Target, a FeoA domain protein from the Terrabacteria group: MPLVVVPMGKGVQISKLRVDDKTKRHLANLGILPGEIITLISESSGDLIIKVRGSKLAINKDLAIKIFVN

Starting binder, a 125-residue nanobody: EVQLVESGGGVVQPGRSLRLSCAASGFTISDHIMHWVRQAPGKGLEWIGNISVSGSTAYNPSLKSLVTISRDDSTNTLYLQMNSLRAEDTAIYYCARDAHPDISVVGDISNLDSWGKGTLVTVSS

Predicted starting complex, target first:
């Protein structure tokens, strides 16, 4: 299911990224890759704050809609 | 050539408000994640917050009630509104551009690829 519809505060597992290979590599360096557990912290106008491996990441809405979870 | 020029600093009394400006040239600020960072005398750099391409903001939790970041796309200008200023807010204030337009690590300044020269804010009674 899309990350953008996930309840806040719950750990969810990334299943799929609908992005190009350059973006996949950048996201993987930040800990965003299939199998990784992430937590949605807040949402504003489609932009997300998530927590990955103890770090908070700000993701704009154009990227956020391309992240899928189990 | 990418340039960022901060302005609006100066001496203000405690409890007052101040708006800083950051004029951008050589790129369109609405295509980038833009940040404000400050450095108090004798201290390290402290991330204040950012504004995303879509206009969403994230803030350092210790400063969240004090600051607001906004952007005027028609003038290619980033703003920092600061309220209820305290002596500990005395610092050089920088604007900076994130190397990546889609995602940033909250509070991390290591991926900022362009910086302004800074504007000094002194909060003194």
């Amino acid at each position: 299911m899309p990350l953008v519809v996930v309840p806040m505060g719950k750990g969810v597992q990334i299943s799929k990224l609908r992005v190009d290979d350059k973006t996949k590599r950048h996201l993987a360096n930040l800990g965003i890759l299939p199998g990784e557990i992430i937590t949605l912290i807040s949402e504003s106008s489609g932009d997300l704050i998530i927590k990955v491996r103890g770090s908070k990441l700000a993701i704009n809405k154009d990227l956020a809609i391309k992240i899928f979870v189990n | 050539e990418v340039q960022l020029v901060e302005s609006g600093g100066g001496v203000v009394q405690p409890g007052r408000s101040l708006r800083l400006s950051c004029a951008a040239s050589g790129f369109t600020i609405s295509d980038h994640i833009m940040h404000w960072v400050r450095q108090a005398p004798g201290k390290g750099l402290e991330w204040i917050g950012n504004i995303s391409v879509s206009g969403s903001t994230a803030y350092n939790p210790s400063l969240k009630s004090l600051v607001t970041i906004s952007r005027d796309d028609s003038t290619n200008t980033l703003y920092l509104q600061m309220n209820s200023l305290r002596a500990e807010d005395t610092a050089i204030y920088y604007c900076a551009r994130d190397a990546h337009p889609d995602i940033s690590v909250v509070g991390d300044i290591s991926n900022l690829d362009s910086w302004g020269k800074g504007t000094l804010v002194t909060v003194s009674s």

The site on the target took in strand residues S44, D47, I49 and K56 through N60, helix residues H26, L27, L30, D62 and L63, and loop residues I32, S45 and G46. Numbering runs sequentially along each chain and follows no antibody scheme. Every structure and binding effect described here was computed, not measured. Each trial was built on the best design so far, called the reference, and compared with it. The first reference was the starting nanobody, which could not be placed on the target with confidence.

Trial 1 was V105Y, in the binder's CDR3 loop, and the complex was predicted to bind less tightly than the reference. A small branched side chain became a large aromatic one, but neither design had a reliable pose, so no contact explained the loss.

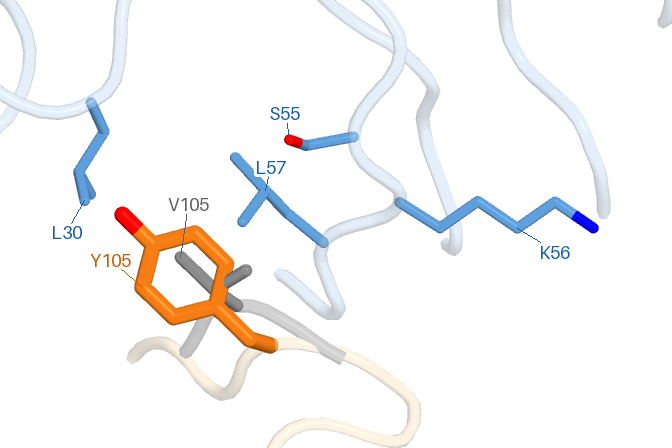
V105Y with target L30, S55, K56 and L57, the old side chain in gray, the new one in orange and the target residues in blue. These views use one predicted model apiece and draw its polar contacts as dashes; the text counts only contacts that most of the models share.

Carrying D102G in trial 2, the binder formed a weaker predicted interaction than the reference. The swap took a negative charge out of CDR3 and allowed its backbone more freedom. The pose remained uncertain.

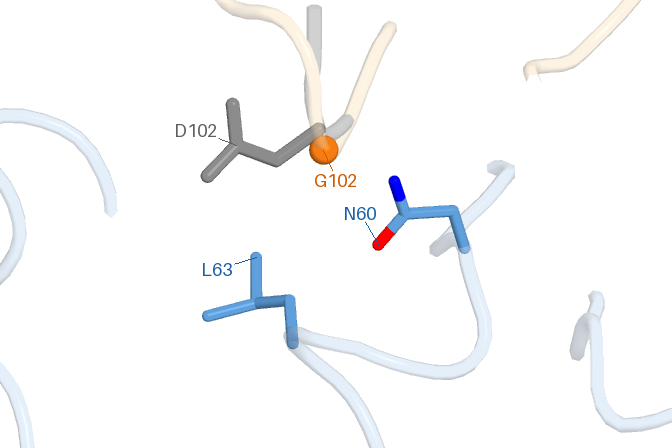
D102G with target N60 and L63.

When trial 3 introduced S104E and V106Y, the computed result was looser binding. CDR3 received an acid and an aromatic ring at once, and with no dependable structure, neither could be singled out.

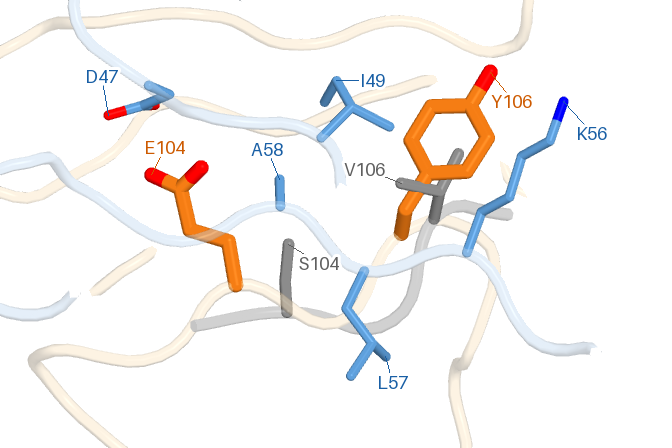
S104E and V106Y with target D47, I49, K56, L57 and A58.

According to the prediction, the S52D variant of trial 4 bound worse than the reference. A carboxylate replaced a small hydroxyl in CDR2, again leaving no trustworthy contacts to interpret. The starting nanobody stayed the reference.

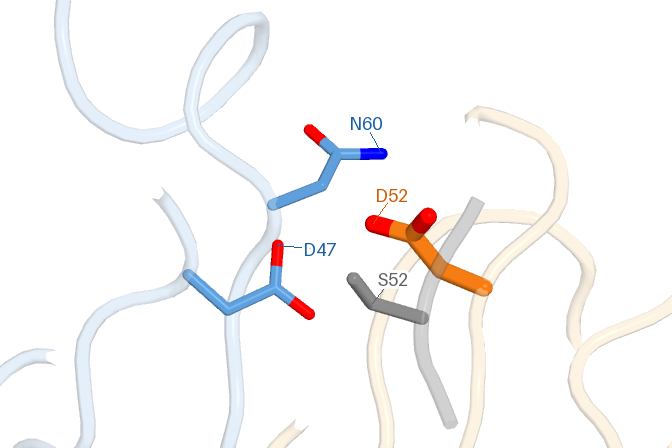
S52D with target D47 and N60.

In trial 5, the variant with V53R and S104F gained predicted affinity and became the reference. A confident pose now emerged. R53, in CDR2, formed a salt bridge with target D62. F104, in CDR3, rested against target A58, and their backbones shared a hydrogen bond. A charge pair and a nonpolar contact were both plausible anchors, but the swaps came together and the credit could not be divided.

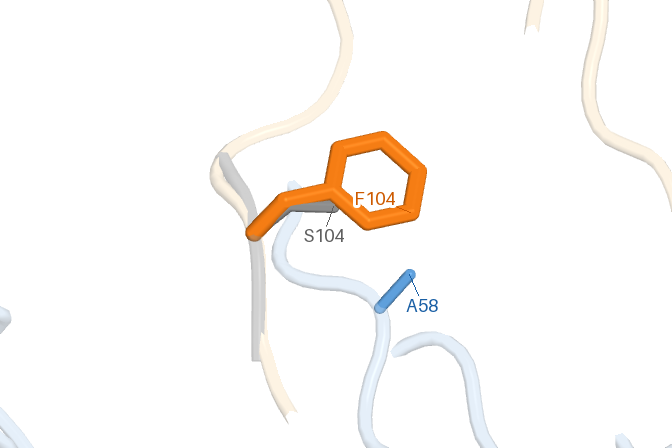
S104F with target A58.

Trial 6 gave a binder carrying V106I, which outperformed the reference in modelled binding. In CDR3, valine had lain against target K56 and made a backbone hydrogen bond with it. Isoleucine kept both contacts and also reached target I49, so its extra carbon probably covered more hydrophobic surface. I106 joined R53 and F104 in the reference.

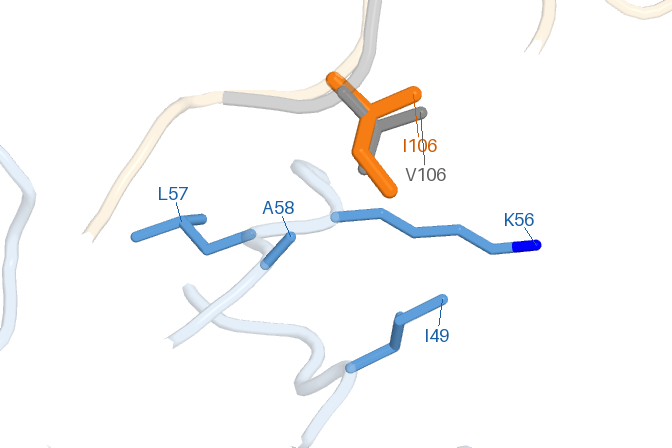
V106I with target I49, K56, L57 and A58.

Trial 7 was R53Q, and the complex was predicted to bind far less tightly than the reference. Arginine had supplied a hydrogen bond to target N60 as well as the salt bridge to target D62. With glutamine, the binder had no settled placement. Glutamine can form hydrogen bonds but is shorter and neutral, which suggested that charge or reach mattered here.

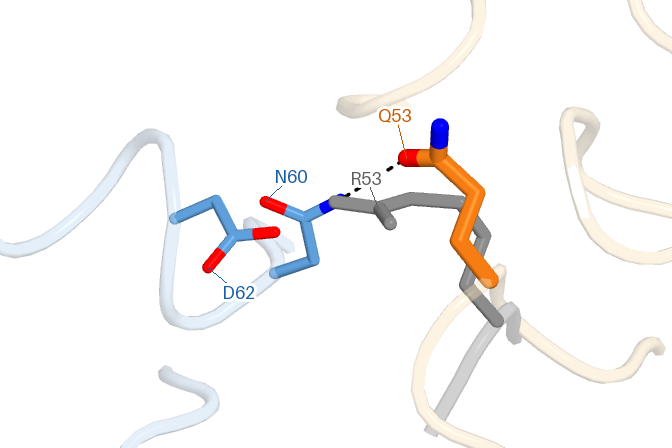
R53Q with target N60 and D62.

Carrying D102T and V105E in trial 8, the binder formed a much weaker computed interaction than the reference. D102 had made a backbone hydrogen bond with target N60 and touched target N60 and L63, though it sat near the like charge of target D62. V105 had rested on target L57. The variant had no reliable pose. Putting an acid against that leucine may have outweighed any relief from repulsion, but neither swap was tried alone.

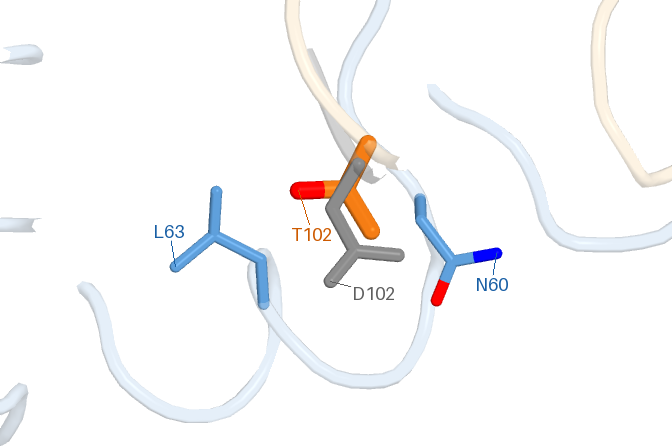
D102T with target N60 and L63.

When trial 9 introduced F104I, the prediction was much looser binding. Phenylalanine had covered target A58 beside their backbone hydrogen bond, and with isoleucine the pose became uncertain. Hydrophobicity alone seemed insufficient, and the flat ring may have fitted over the small alanine better than a branched chain could.

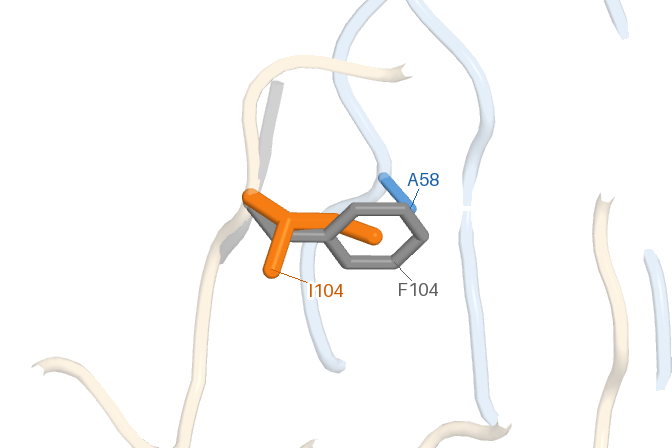
F104I with target A58.

According to the prediction, the trial 10 variant with R53N and F104D bound far worse than the reference. It gave up both the arginine paired with target D62 and the ring on target A58, and could no longer be placed confidently. An aspartate would also be costly to bury against alanine.

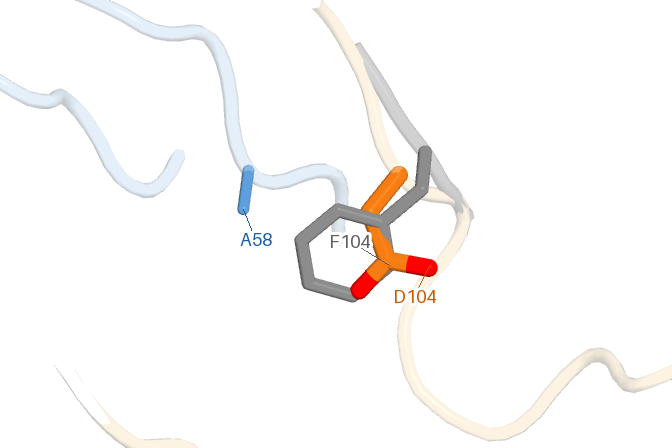
F104D with target A58.

In trial 11, the variant with R53N alone lost predicted affinity. The links to target N60 and D62 gave way to an uncertain pose, again consistent with a need for arginine's charge or length. The drop was smaller than in trial 10, implying that F104D had done harm of its own. The contacts did not explain why asparagine cost less than glutamine.

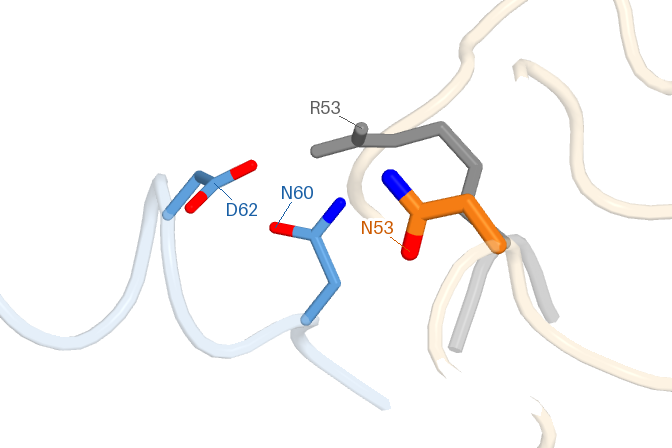
R53N with target N60 and D62.

Trial 12 gave a binder carrying I106R, which fell far short of the reference in modelled binding. Isoleucine had nestled against target I49 and K56, whereas arginine left no dependable pose. A long, positive side chain was probably a poor match for a hydrophobic patch beside a lysine.

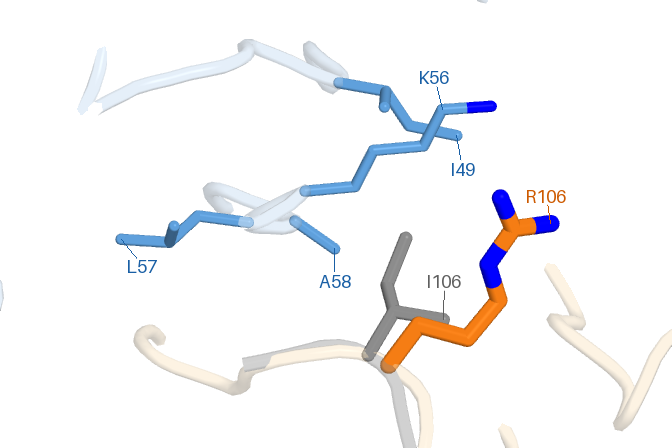
I106R, laid onto the earlier design's pose, with target I49, K56, L57 and A58.

Trial 13 was R53P, and the complex was predicted to bind less tightly than the reference. Proline only grazed target N60 and offered no salt bridge to target D62. Other contacts shifted: binder S56 leaned on target D47, and binder P101 gained a backbone hydrogen bond to target N60. Binder D102 lost its packing against target N60 and its unfavorable closeness to target D62. These adjustments apparently fell short of replacing the arginine.

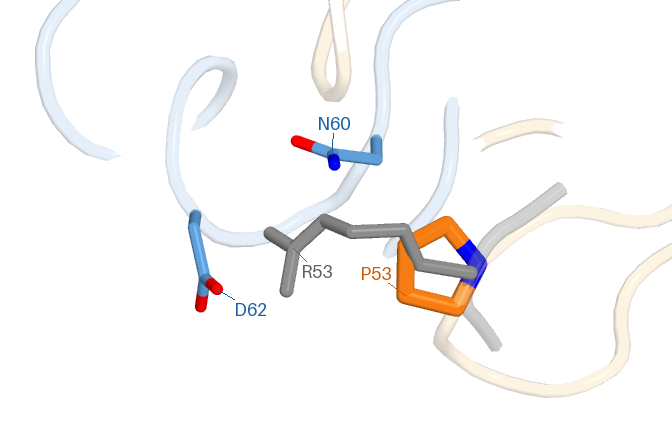
R53P with target N60 and D62.

Carrying R53E in trial 14, the binder formed a far weaker predicted interaction than the reference. The swap reversed the charge that had paired with target D62, likely turning attraction into repulsion, and no confident placement remained.

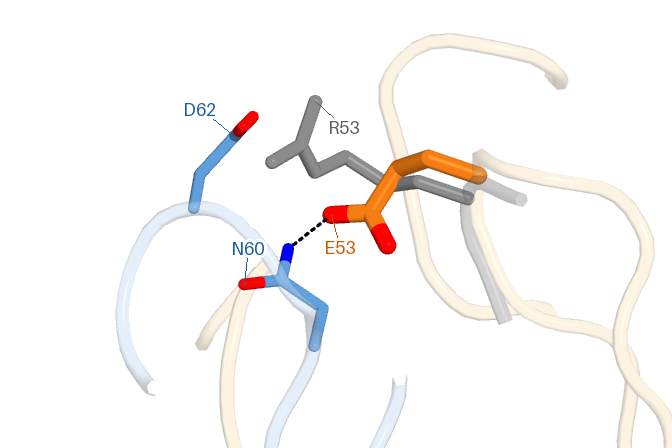
R53E with target N60 and D62.

When trial 15 introduced I103G, the computed result was much looser binding. I103, in CDR3, had sat among target L27, L30, L57, I59 and L63, a hydrophobic pocket between helices and strand. Glycine had no side chain to fill it, which probably explained why the pose became unreliable. The reference was still the trial 6 design.

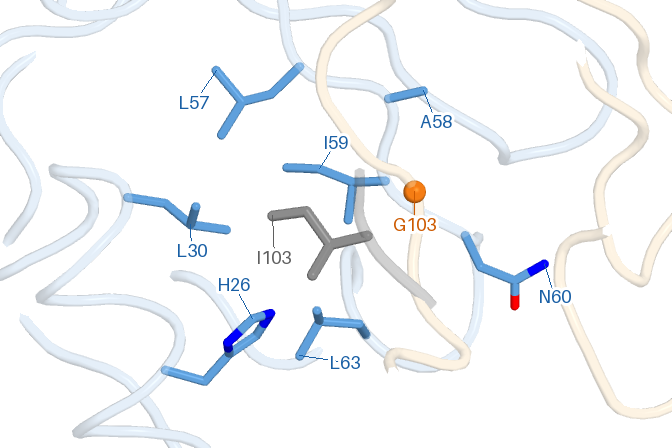
I103G, laid onto the earlier design's pose, with target H26, L30, L57, A58, I59, N60 and L63.

In trial 16, the A58H variant of the binder gained a great deal of predicted affinity. This CDR2 alanine had made no steady contact, whereas histidine hydrogen-bonded to target D47 and lay against the target's own A58. Nearby, binder S54 came to rest on target G46, and binder S56 traded a hydrogen bond with target D47 for one with target S44. Binder D102 also no longer sat close to the charge of target D62. The gain plausibly came from both the new contacts and the resettling around them. H58 was carried into the reference.

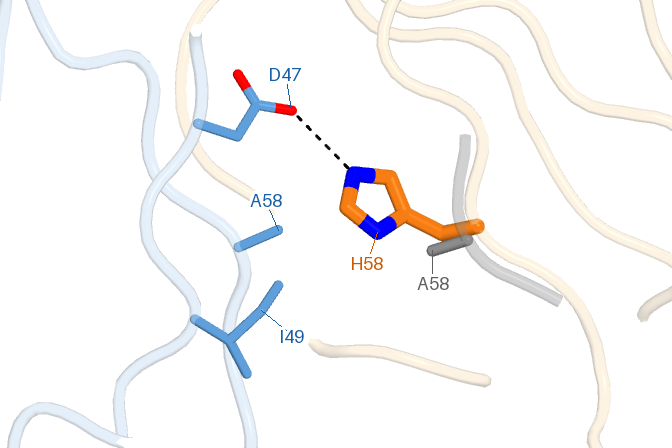
Binder swap A58H with target D47, I49 and A58.

Trial 17 was S56Y, and the variant lost predicted affinity against the new reference. This CDR2 serine had hydrogen-bonded to target S44 and S45 while touching target D47. Tyrosine spread over target S45, G46 and D47 but made neither hydrogen bond. This polar turn seemed to favor a small, well-placed hydroxyl over added bulk.

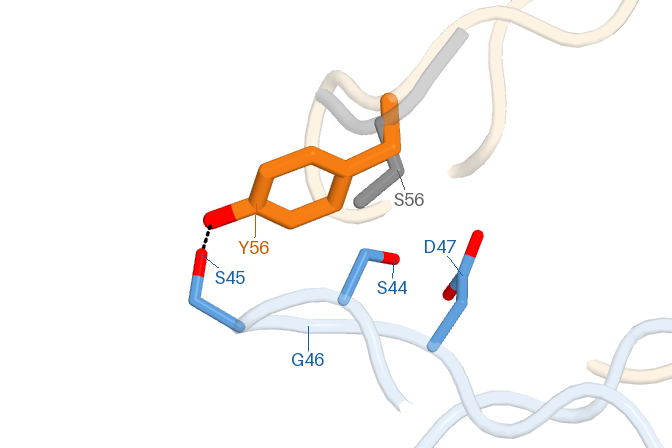
S56Y with target S44, S45, G46 and D47.

Trial 18 gave a binder carrying H58N and D102Y, which underperformed the reference in modelled binding. Asparagine lost histidine's hydrogen bond to target D47 and only brushed target I49 and A58. Y102 kept the backbone hydrogen bond with target N60 and the packing against target N60 and L63, but binder R53 lost its salt bridge to target D62. Either missing polar link could have contributed, and the two swaps were not separated.

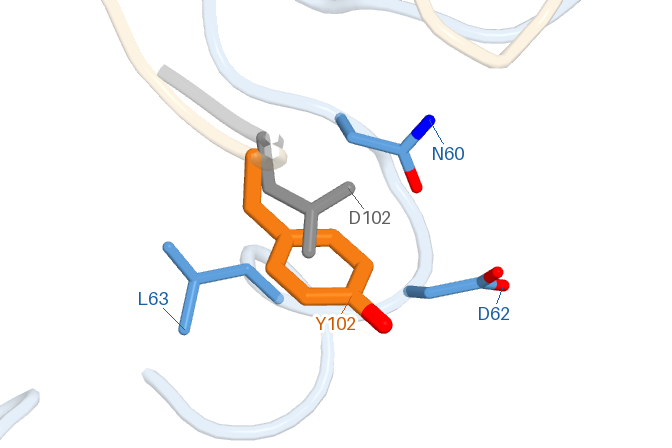
D102Y with target N60, D62 and L63.

Trial 19 combined D102N and I103L, and the complex was predicted to bind far less tightly than the reference. N102 preserved aspartate's contacts with target N60 and L63. L103 still touched target L30, I59 and L63, but lost target L27 and L57 and met target H26 instead. That shift pointed to a poorer fit of leucine in the pocket, although a cost from D102N could not be excluded.

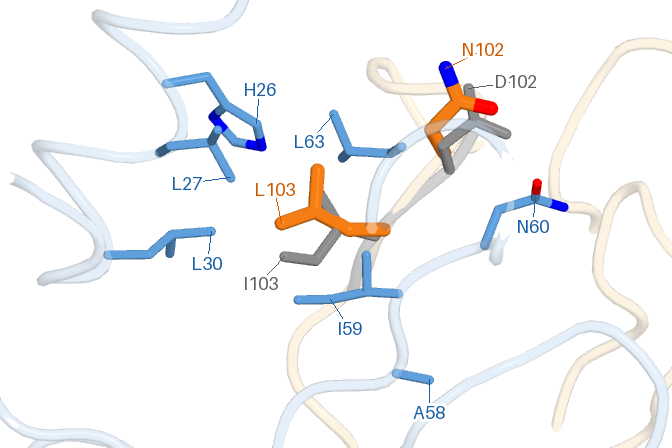
D102N and I103L with target H26, L27, L30, A58, I59, N60 and L63.

The best design overall came from trial 16. It carried V53R, A58H, S104F and V106I, had a confidently modelled interface, and was predicted to bind far better than the start.

Final binder: EVQLVESGGGVVQPGRSLRLSCAASGFTISDHIMHWVRQAPGKGLEWIGNISRSGSTHYNPSLKSLVTISRDDSTNTLYLQMNSLRAEDTAIYYCARDAHPDIFVIGDISNLDSWGKGTLVTVSS

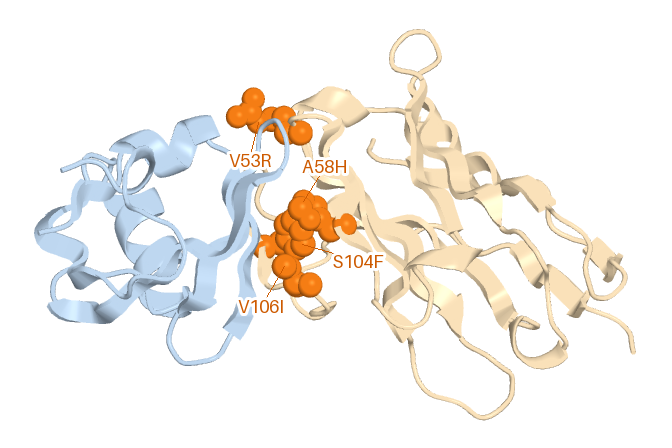
The whole final complex, with the target in pale blue, the binder in pale orange and the side chains that differ from the start as orange spheres.

Against this target, the predictions favored a CDR3 lying along the target strand, with backbone hydrogen bonds from binder positions 102, 104 and 106 to target N60, A58 and K56, respectively. Its preferred side chains were nonpolar and particular in shape: isoleucine at 103 in the leucine-rich pocket, phenylalanine at 104 over target A58, valine at 105 on target L57, and isoleucine at 106 reaching target I49. Binder H100 added a contact with target H26, though it was never varied.

From CDR2, the predictions favored polar partners for the target's acids: arginine at 53 for target D62 and N60, and histidine at 58 for target D47. Binder S52 and S54 also hydrogen-bonded to that D47, and binder S56 to target S44 and S45. They disfavored any tested replacement of R53, an emptied pocket at 103, loss of the ring at 104, arginine at 106 and a bulky ring at 56. Every variant that added an acid to these loops, alone or with another swap, was also predicted to bind more weakly.